# Nanobody design review: a DUF695 domain-containing protein from Roseobacteraceae

Target sequence, possibly a single domain of the protein: MKVNFYVIQRYLSWLTEGRGASNPETIDDWETYEVDMDAMIREARQNGDEDLLMLAIDSLVADPDGRIDEFVGHVYAFTDEDLGDLFSHAFEYIWPDAVLSAPGEGPDYQFVPMSDEEWAARKGG

Starting nanobody sequence: QVQLQESGGGLVQPGGSLRLSCAASGLTTDRFIMGWFRQAPGKEREFVAMILWSLGLMDYADSVKGRFTISRDNGKNTVYLQMDSLKPEDTAVYYCAATTNITPGFKSPESYDSWGQGTQVTVSS

Predicted complex (target, then binder):
């Protein structure tokens, strides 16, 4: 299933380029990231993208397969494992009653660059 | 109280096609998942396909990718399963399922709280 990469990239940038990520020594202190997590989910809710974001994070955590690195590039010393851990904690913080998929059982999404027009057409169904 | 009614099952030769329908009533929002599961004799129910209604996002079991297509009719709260290139191993009772609890794990029958009665699909060589 194809999902617009730019939409997901915008939301995840709160975590990867926010206040917590500005200090790499805080990567193990997830409470430092809570301001960024709040901002991310607030924007997603405002845009009607909460369910999209939940399932995208689940897909990335359950089966990273190098896809996490595509969202962050060569910005910092964070490994894919560190970012996977951050995304897992963000999921649990935002949706405490939900459970992440087991490894390999998440949504089979392909994150593809799309124009706004192309993305809107695919959501039509 | 969501109610689901399947239709469109039947007997077909290998390589043939069928189209299943599932009409839902009692849904009051567009924040829900509808899906198809199937159960062959002596087997557990297995995931076939799903659609996240509000966004039109779809996923498929590997065994049906490229042969089955899920789609929706927003005006009727109806989901369809177009089944092409049918094989004897597709023989099963096909169940429509729905849930308003959007969560990872939608490939598990336990994630769905509303079920149809099932419709028999038989592919006879």
């Amino acid at each position: 299933m194809k999902v617009n990469f730019y939409v997901i990239q915008r939301y995840l940038s709160w975590l990867t380029e926010g206040r917590g990520a500005s200090n790499p020594e805080t990567i193990d202190d997830w409470e430092t990231y809570e301001v960024d997590m709040d901002a991310m989910i607030r924007e997603a809710r405002q845009n009607g993208d909460e369910d999209l974001l939940m399932l995208a994070i689940d897909s990335l955590v359950a089966d990273p397969d190098g896809r996490i690195d595509e969202f962050v590039g060569h910005v910092y010393a964070f490994t894919d494992e560190d970012l996977g851990d951050l995304f897992s904690h963000a999921f649990e913080y935002i949706w405490p009653d939900a459970v992440l998929s087991a490894p390999g059982e998440g949504p089979d999404y392909q994150f593809v660059p799309m124009s706004d027009e192309e993305w809107a057409a695919r959501k039509g169904g | 109280q969501v109610q689901l009614q399947e239709s469109g099952g039947g007997l077909v030769q290998p390589g043939g096609s069928l189209r299943l329908s599932c009409a839902a009533s009692g849904l009051t929002t567009d924040r829900f998942i509808m899906g198809w599961f199937r159960q062959a004799p002596g087997k557990e129910r297995e995931f076939v396909a799903m659609i996240l209604w509000s966004l039109g996002l779809m996923d498929y079991a590997d065994s049906v990718k490229g042969r089955f297509t899920i789609s929706r009719d927003n005006g009727k709260n109806t989901v369809y399963l177009q089944m092409d290139s049918l094989k004897p191993e597709d023989t099963a009772v096909y169940y429509c399922a729905a849930t308003t609890n959007i969560t990872p794990g939608f490939k598990s029958p336990e994630s769905y709280d509303s079920w149809g009665q099932g419709t028999q699909v038989t592919v006879s060589s």

The site on this DUF695 protein combines helices, loops and strands. The target's helices supply D51, L52, M54, L55, D58 and F91, along with R122 and K123 near the C-terminus. Loop residues between V99 and D108 form another part of the surface, and M1 and Y109 lie in strands. Numbering is sequential along each chain and follows no antibody scheme.

In the starting design, the binder's CDR1 meets target D51, CDR2 reaches target M1, L52, D108 and K123, and CDR3 lies against the helical surface and target P107. All structures and outcomes here are computed, not measured, with each shift in binding reflecting how a structure prediction model rates that mutant's interface. Each mutant is made from and compared with the reference, meaning the best design up to that point.

## CDR2 against the target's D108, L52 and L55

The binder change D59M, in CDR2, leaves predicted affinity about the same. The aspartate rests against target D108 and hydrogen-bonds to its backbone, at the price of bringing like charges together. Methionine gives up both the bond and the repulsion, and lies against target P107 and Y109 instead. These gains and losses plausibly cancel, and the starting design remains the reference.

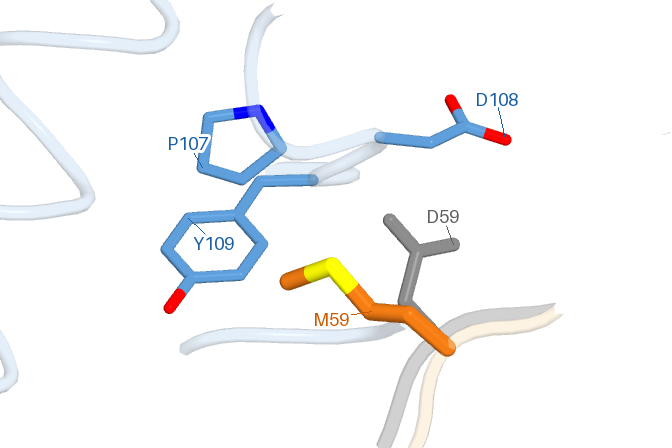
Binder change D59M, with the old side chain in gray, the new one in orange, and target P107, D108 and Y109 in blue. The close-ups each come from a single predicted structure, whose polar contacts are dashed; the description keeps to bonds found in a majority of the models.

With L55D, also in the binder's CDR2, predicted affinity is lower. The leucine sits against target L52 and K123, whereas the aspartate mutant cannot be placed reliably on the target. A short, charged side chain is probably a poor partner for a leucine and the hydrocarbon stem of a lysine. Binder L55 stays.

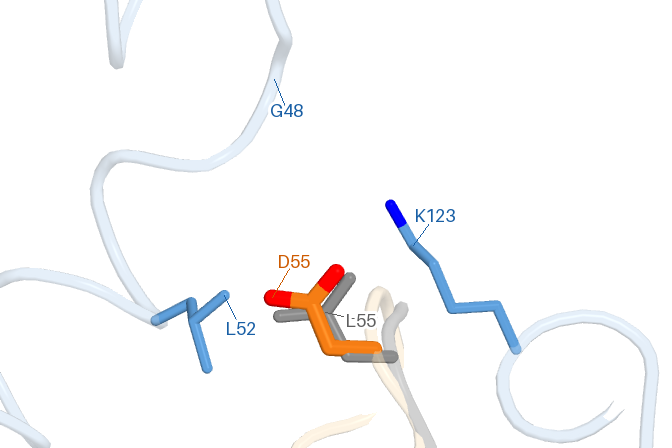
Binder change L55D, shown with target G48, L52 and K123.

Pairing binder L55D with T103S in CDR3 also gives lower predicted affinity than the reference. Binder T103 only grazes target M54, L55, A98 and V99, and the double mutant has no dependable pose from which to read new contacts. Since L55D lowers the prediction by itself, the serine's own effect is unknown, beyond its failure to restore the loss. Neither change is kept.

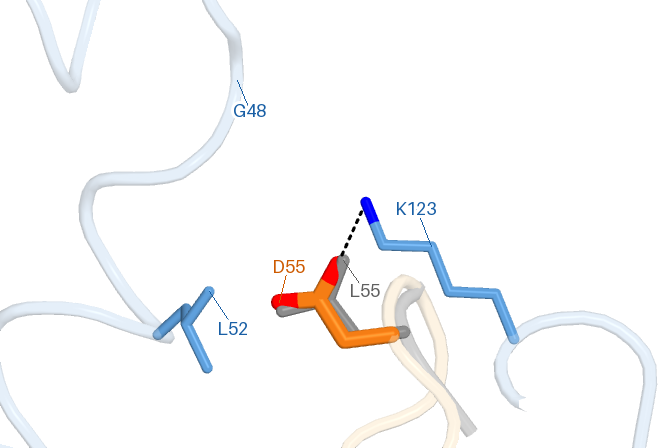
The L55D change of the double mutant, with target G48, L52 and K123.

Predicted affinity is essentially unchanged by binder L52I in CDR2. The leucine makes only glancing contact with target D51 and L55, while isoleucine settles against target L55. Elsewhere, binder L55 gains contact with target D51, and binder P104 with target L55. The extra packing brings no clear benefit, for reasons the contacts do not reveal, and the reference keeps its leucine.

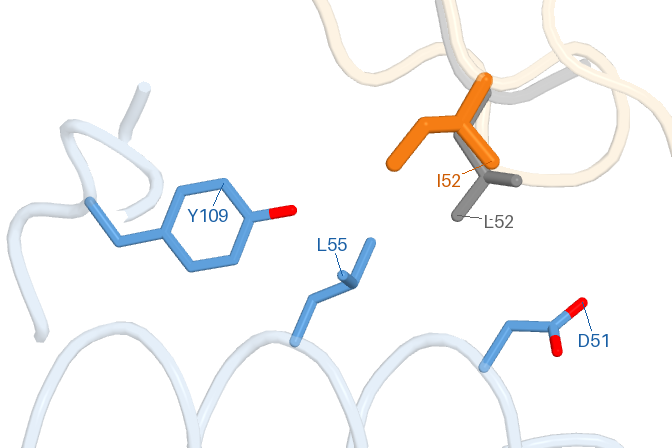
Binder change L52I beside target D51, L55 and Y109.

## Around the target's acidic residues

The mutant combining binder R31K in CDR1 with P104S in CDR3 has lower predicted affinity. In the reference, R31 forms a salt bridge with target D51, and P104 nestles against target M54, D58 and F91. The mutant's placement is too uncertain to give contacts. Lysine keeps the charge but lacks arginine's broad hydrogen-bonding group, and serine lacks proline's rigid, nonpolar ring. Either change or both could be responsible, and neither is carried forward.

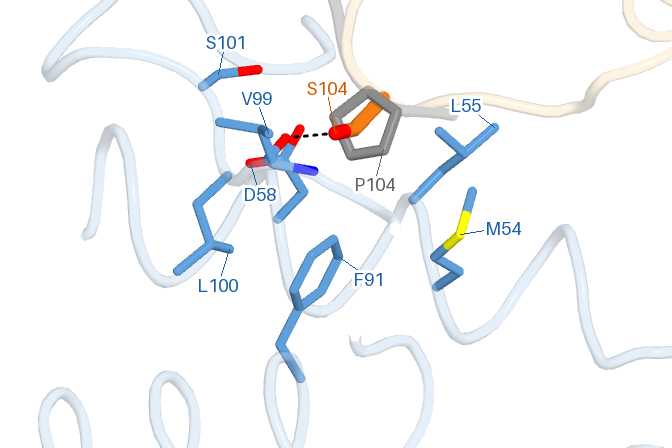
The P104S change of the double mutant, among target M54, L55, D58, F91 and V99 to S101.

Binder D59R in CDR2 makes predicted affinity much lower. Replacing the aspartate beside target D108 with a positive residue might seem to turn repulsion into attraction, but the model finds no convincing arrangement for the complex. Loss of the backbone hydrogen bond is unlikely to be the whole cause, because methionine loses it without penalty. Arginine's long, charged side chain may simply be hard to accommodate here. D59 is retained.

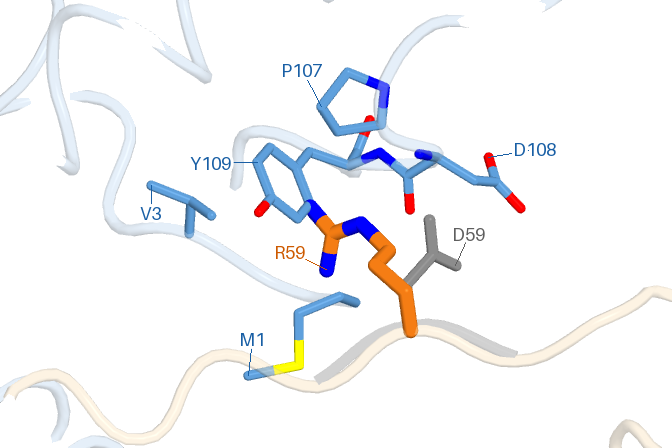
The D59R mutant laid onto the reference pose, with target M1, V3, P107, D108 and Y109.

For binder R31T in CDR1, predicted affinity is lower. The arginine's salt bridge to target D51 is something a short, neutral threonine cannot reproduce, and the mutant's pose is uncertain. This single change suggests that the charge pair matters, though it does not settle whether lysine could serve. The reference keeps R31.

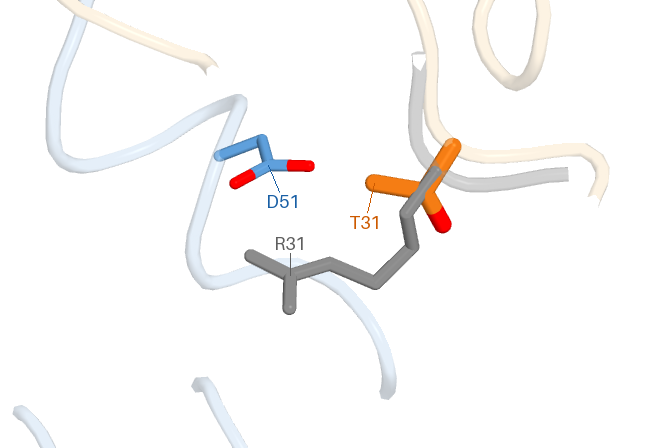
Binder change R31T, shown with target D51.

## CDR3 near the target's P107

Changing binder F106 to tyrosine, F106Y, gives higher predicted affinity. Phenylalanine contacts target L55 and P107, and tyrosine keeps only P107. Next door, binder K107 gains a hydrogen bond to the backbone of target E105, while binder D59 loses both its backbone bond to target D108 and its close approach to that residue's charge. The added hydroxyl may favor a slightly different seating against the target loop, although it makes no evident bond itself. The F106Y mutant becomes the reference.

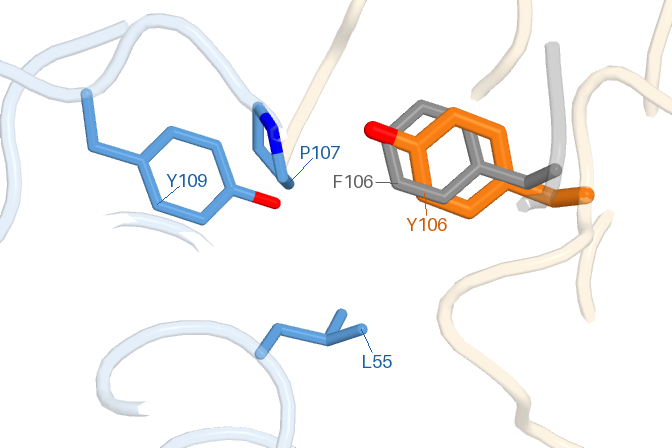
Binder change F106Y with target L55, P107 and Y109.

## CDR2 and the target's chain ends

Predicted affinity is much higher when the binder takes G56F and M58T together. G56 scarcely reaches target M1, whereas the phenylalanine lies against target R122 and K123, whose long side chains offer a good surface for an aromatic ring. Binder M58 rests on target M1, and the smaller threonine only brushes target M1 and Y109.

The neighbors adjust too. Binder L55 leaves target K123, gains contact with target D51 and forms a backbone hydrogen bond to target R122, while binder L57 picks up target L52. The new ring is a tempting explanation, but neither change appears alone, so the credit belongs to the pair. Both join Y106 in the reference.

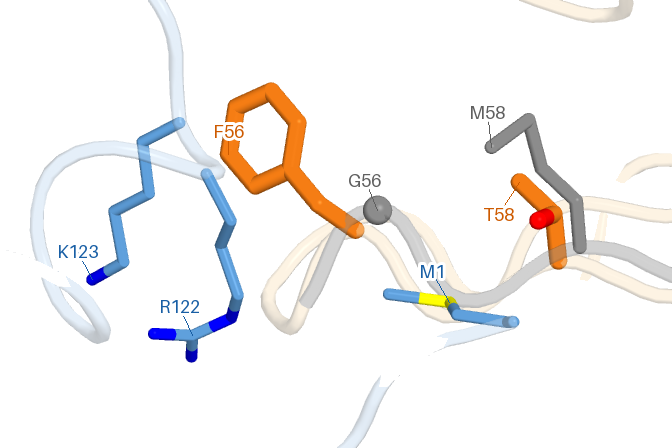
Binder changes G56F and M58T with target M1, R122 and K123.

Binder S54G, in the same loop, leads to much lower predicted affinity. Serine and glycine alike have only marginal contact with target K123, so direct packing does not explain the drop. Binder F56 gains contact with target G124, but the backbone hydrogen bond from binder L55 to target R122 disappears. Glycine's flexibility may loosen the loop shape that supports this bond. S54 stays.

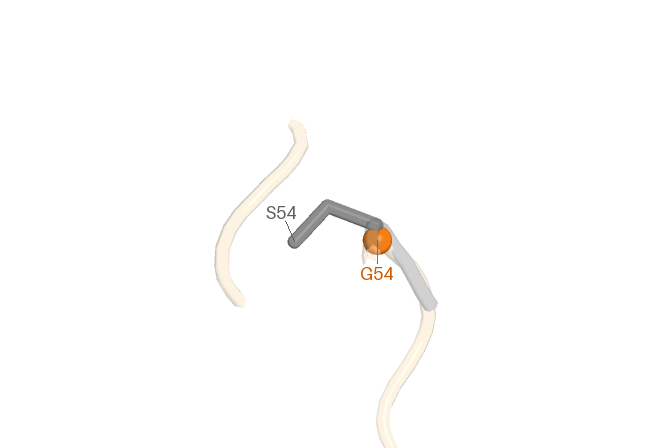
Binder change S54G, with no target residue near enough to be drawn.

The binder's L57I mutant has much lower predicted affinity than the reference. Leucine contacts target M1 and L52. Isoleucine keeps these and adds target Y109, and binder P104 gains target L55, so the contacts do not account for the result. Branching next to the backbone might strain CDR2, but that is conjecture. The change is not kept.

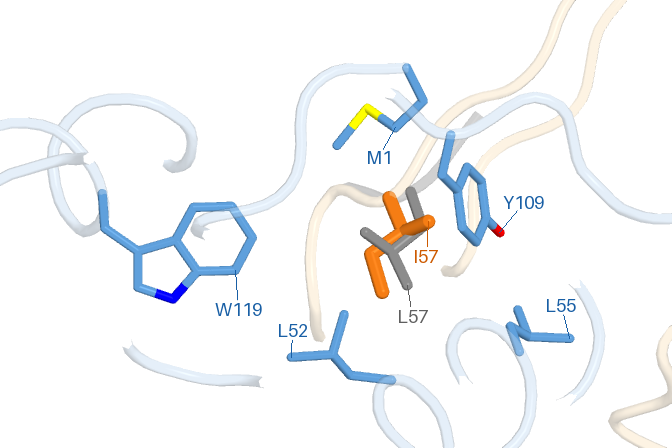
Binder change L57I among target M1, L52, L55, Y109 and W119.

## CDR3 between the target's helices and loop

With binder G105R, predicted affinity is higher. Glycine has no consistent contact with the target, while arginine runs along target V99, L100 and S101 and hydrogen-bonds to the backbone of L100. Binder P104 gains contact with target L55, and binder D59 recovers its backbone bond to target D108, along with the nearby like charge. Arginine probably suits this uncharged stretch because it offers both a long stem for packing and hydrogen-bond donors. R105 is carried forward into the reference.

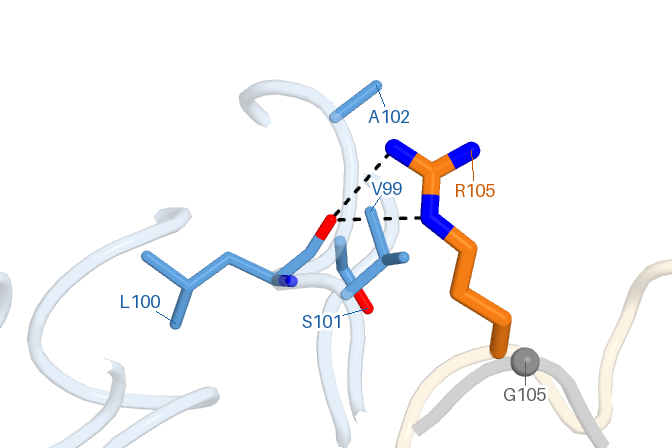
Binder change G105R alongside target V99, L100, S101 and A102.

At the adjacent binder position, P104I yields much lower predicted affinity. The proline fits against target M54, L55, D58 and F91, and its backbone hydrogen-bonds to target S101. Isoleucine merely skims target P107. The losses extend to CDR2, where binder L55 and D59 lose their hydrogen bonds to target R122 and D108 respectively, and binder F56 parts from target K123. Proline seems to provide a shape on which the wider interface depends, and it is retained.

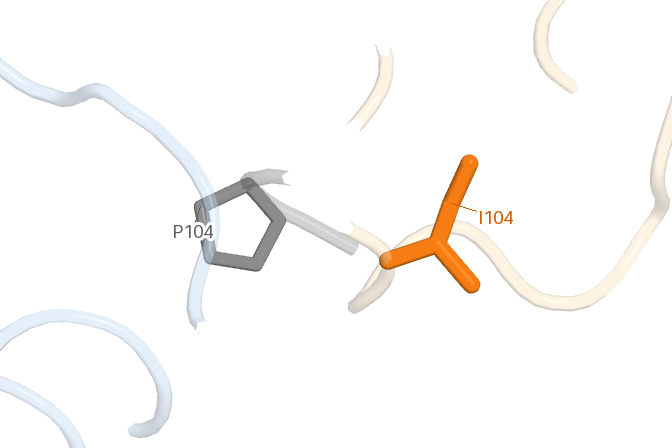
Binder change P104I, with the reference binder laid onto the new pose and no target residue close enough to draw.

Predicted affinity is much lower for binder R105M. Methionine still touches target S101, but loses the arginine's contacts with target V99 and L100, including the backbone hydrogen bond. The bonds from binder P104 to target S101 and from binder K107 to the backbone of target G106 also go. A long side chain alone appears insufficient, and arginine's polar end may help hold the two loops together. The reference keeps R105.

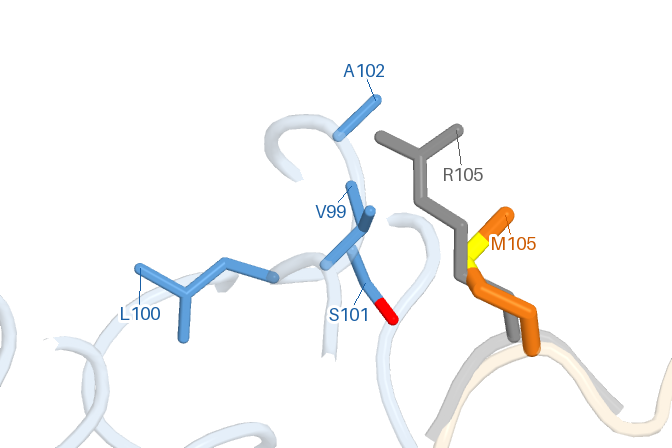
Binder change R105M alongside target V99, L100, S101 and A102.

Binder P104V results in much lower predicted affinity. Valine gives up the proline's seat on the helices for a faint contact with target P107, and the pose shifts. Binder R31 gains a salt bridge to target E50 and packing against target D51, and binder M50 meets target M1. Against that, binder L55 and D59 lose their hydrogen bonds to target R122 and D108, and binder L57 leaves target L52. As with isoleucine, nonpolar character does not appear to substitute for the proline ring. The change is not adopted.

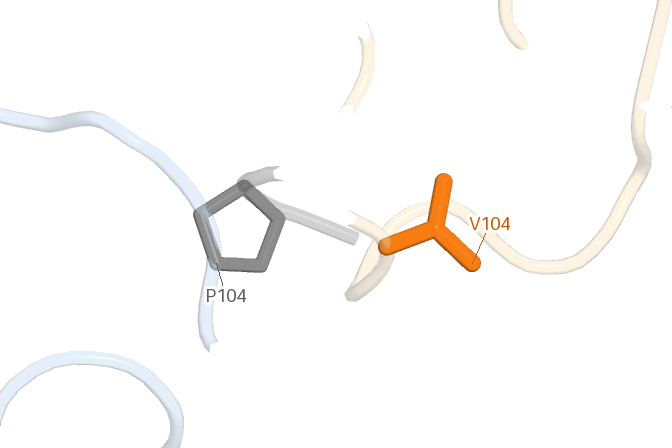
Binder change P104V, with the reference binder laid onto the new pose and no target residue within drawing range.

## The interface as a whole

The best design overall carries G56F, M58T, G105R and F106Y. Its predicted affinity is much higher than that of the starting design, and its interface is modelled with confidence.

Final nanobody sequence: QVQLQESGGGLVQPGGSLRLSCAASGLTTDRFIMGWFRQAPGKEREFVAMILWSLFLTDYADSVKGRFTISRDNGKNTVYLQMDSLKPEDTAVYYCAATTNITPRYKSPESYDSWGQGTQVTVSS

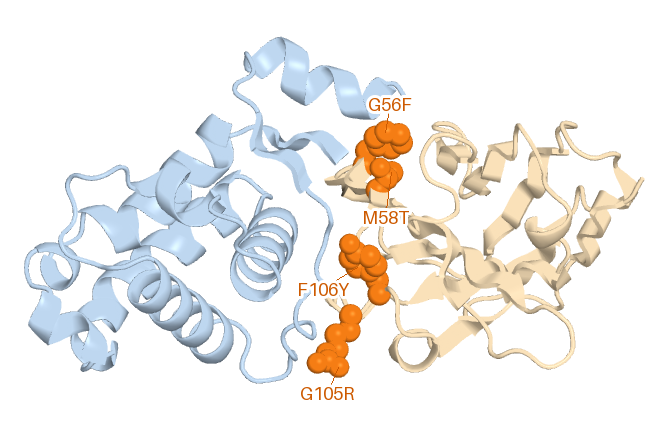
The whole final complex, with the target in pale blue, the binder in pale orange and the side chains that differ from the start as orange spheres.

In the binder's CDR3, the predictions favor proline at 104, seated against target M54, L55, D58 and F91, followed by arginine at 105 to pack along target V99 to S101 and bond to the backbone there. Tyrosine is preferred to phenylalanine at binder 106, beside target P107. Binder I102 against target D51 and binder K107 bonded to target G106 complete this loop's contacts, though neither is varied.

In CDR2, the predictions favor leucines at binder 55 and 57 around target L52, serine rather than glycine at 54, and the F56 and T58 pair, with the aromatic ring against target R122 and K123. Binder 59 accepts aspartate or methionine in the starting background. In CDR1, arginine at 31 is favored as a partner for target D51. Framework K65 supplies another salt bridge, to target D108, whose contribution is untested.

The binder changes that the predictions disfavor are aspartate at 55, glycine at 54, isoleucine at 57, arginine at 59, threonine at 31, methionine at 105 and branched replacements for P104. They suggest that neither an opposite charge nor a similar hydrophobic side chain is automatically safe. In these models, the target favors a binder that combines close packing with backbone hydrogen bonds at target R122, L100 and S101.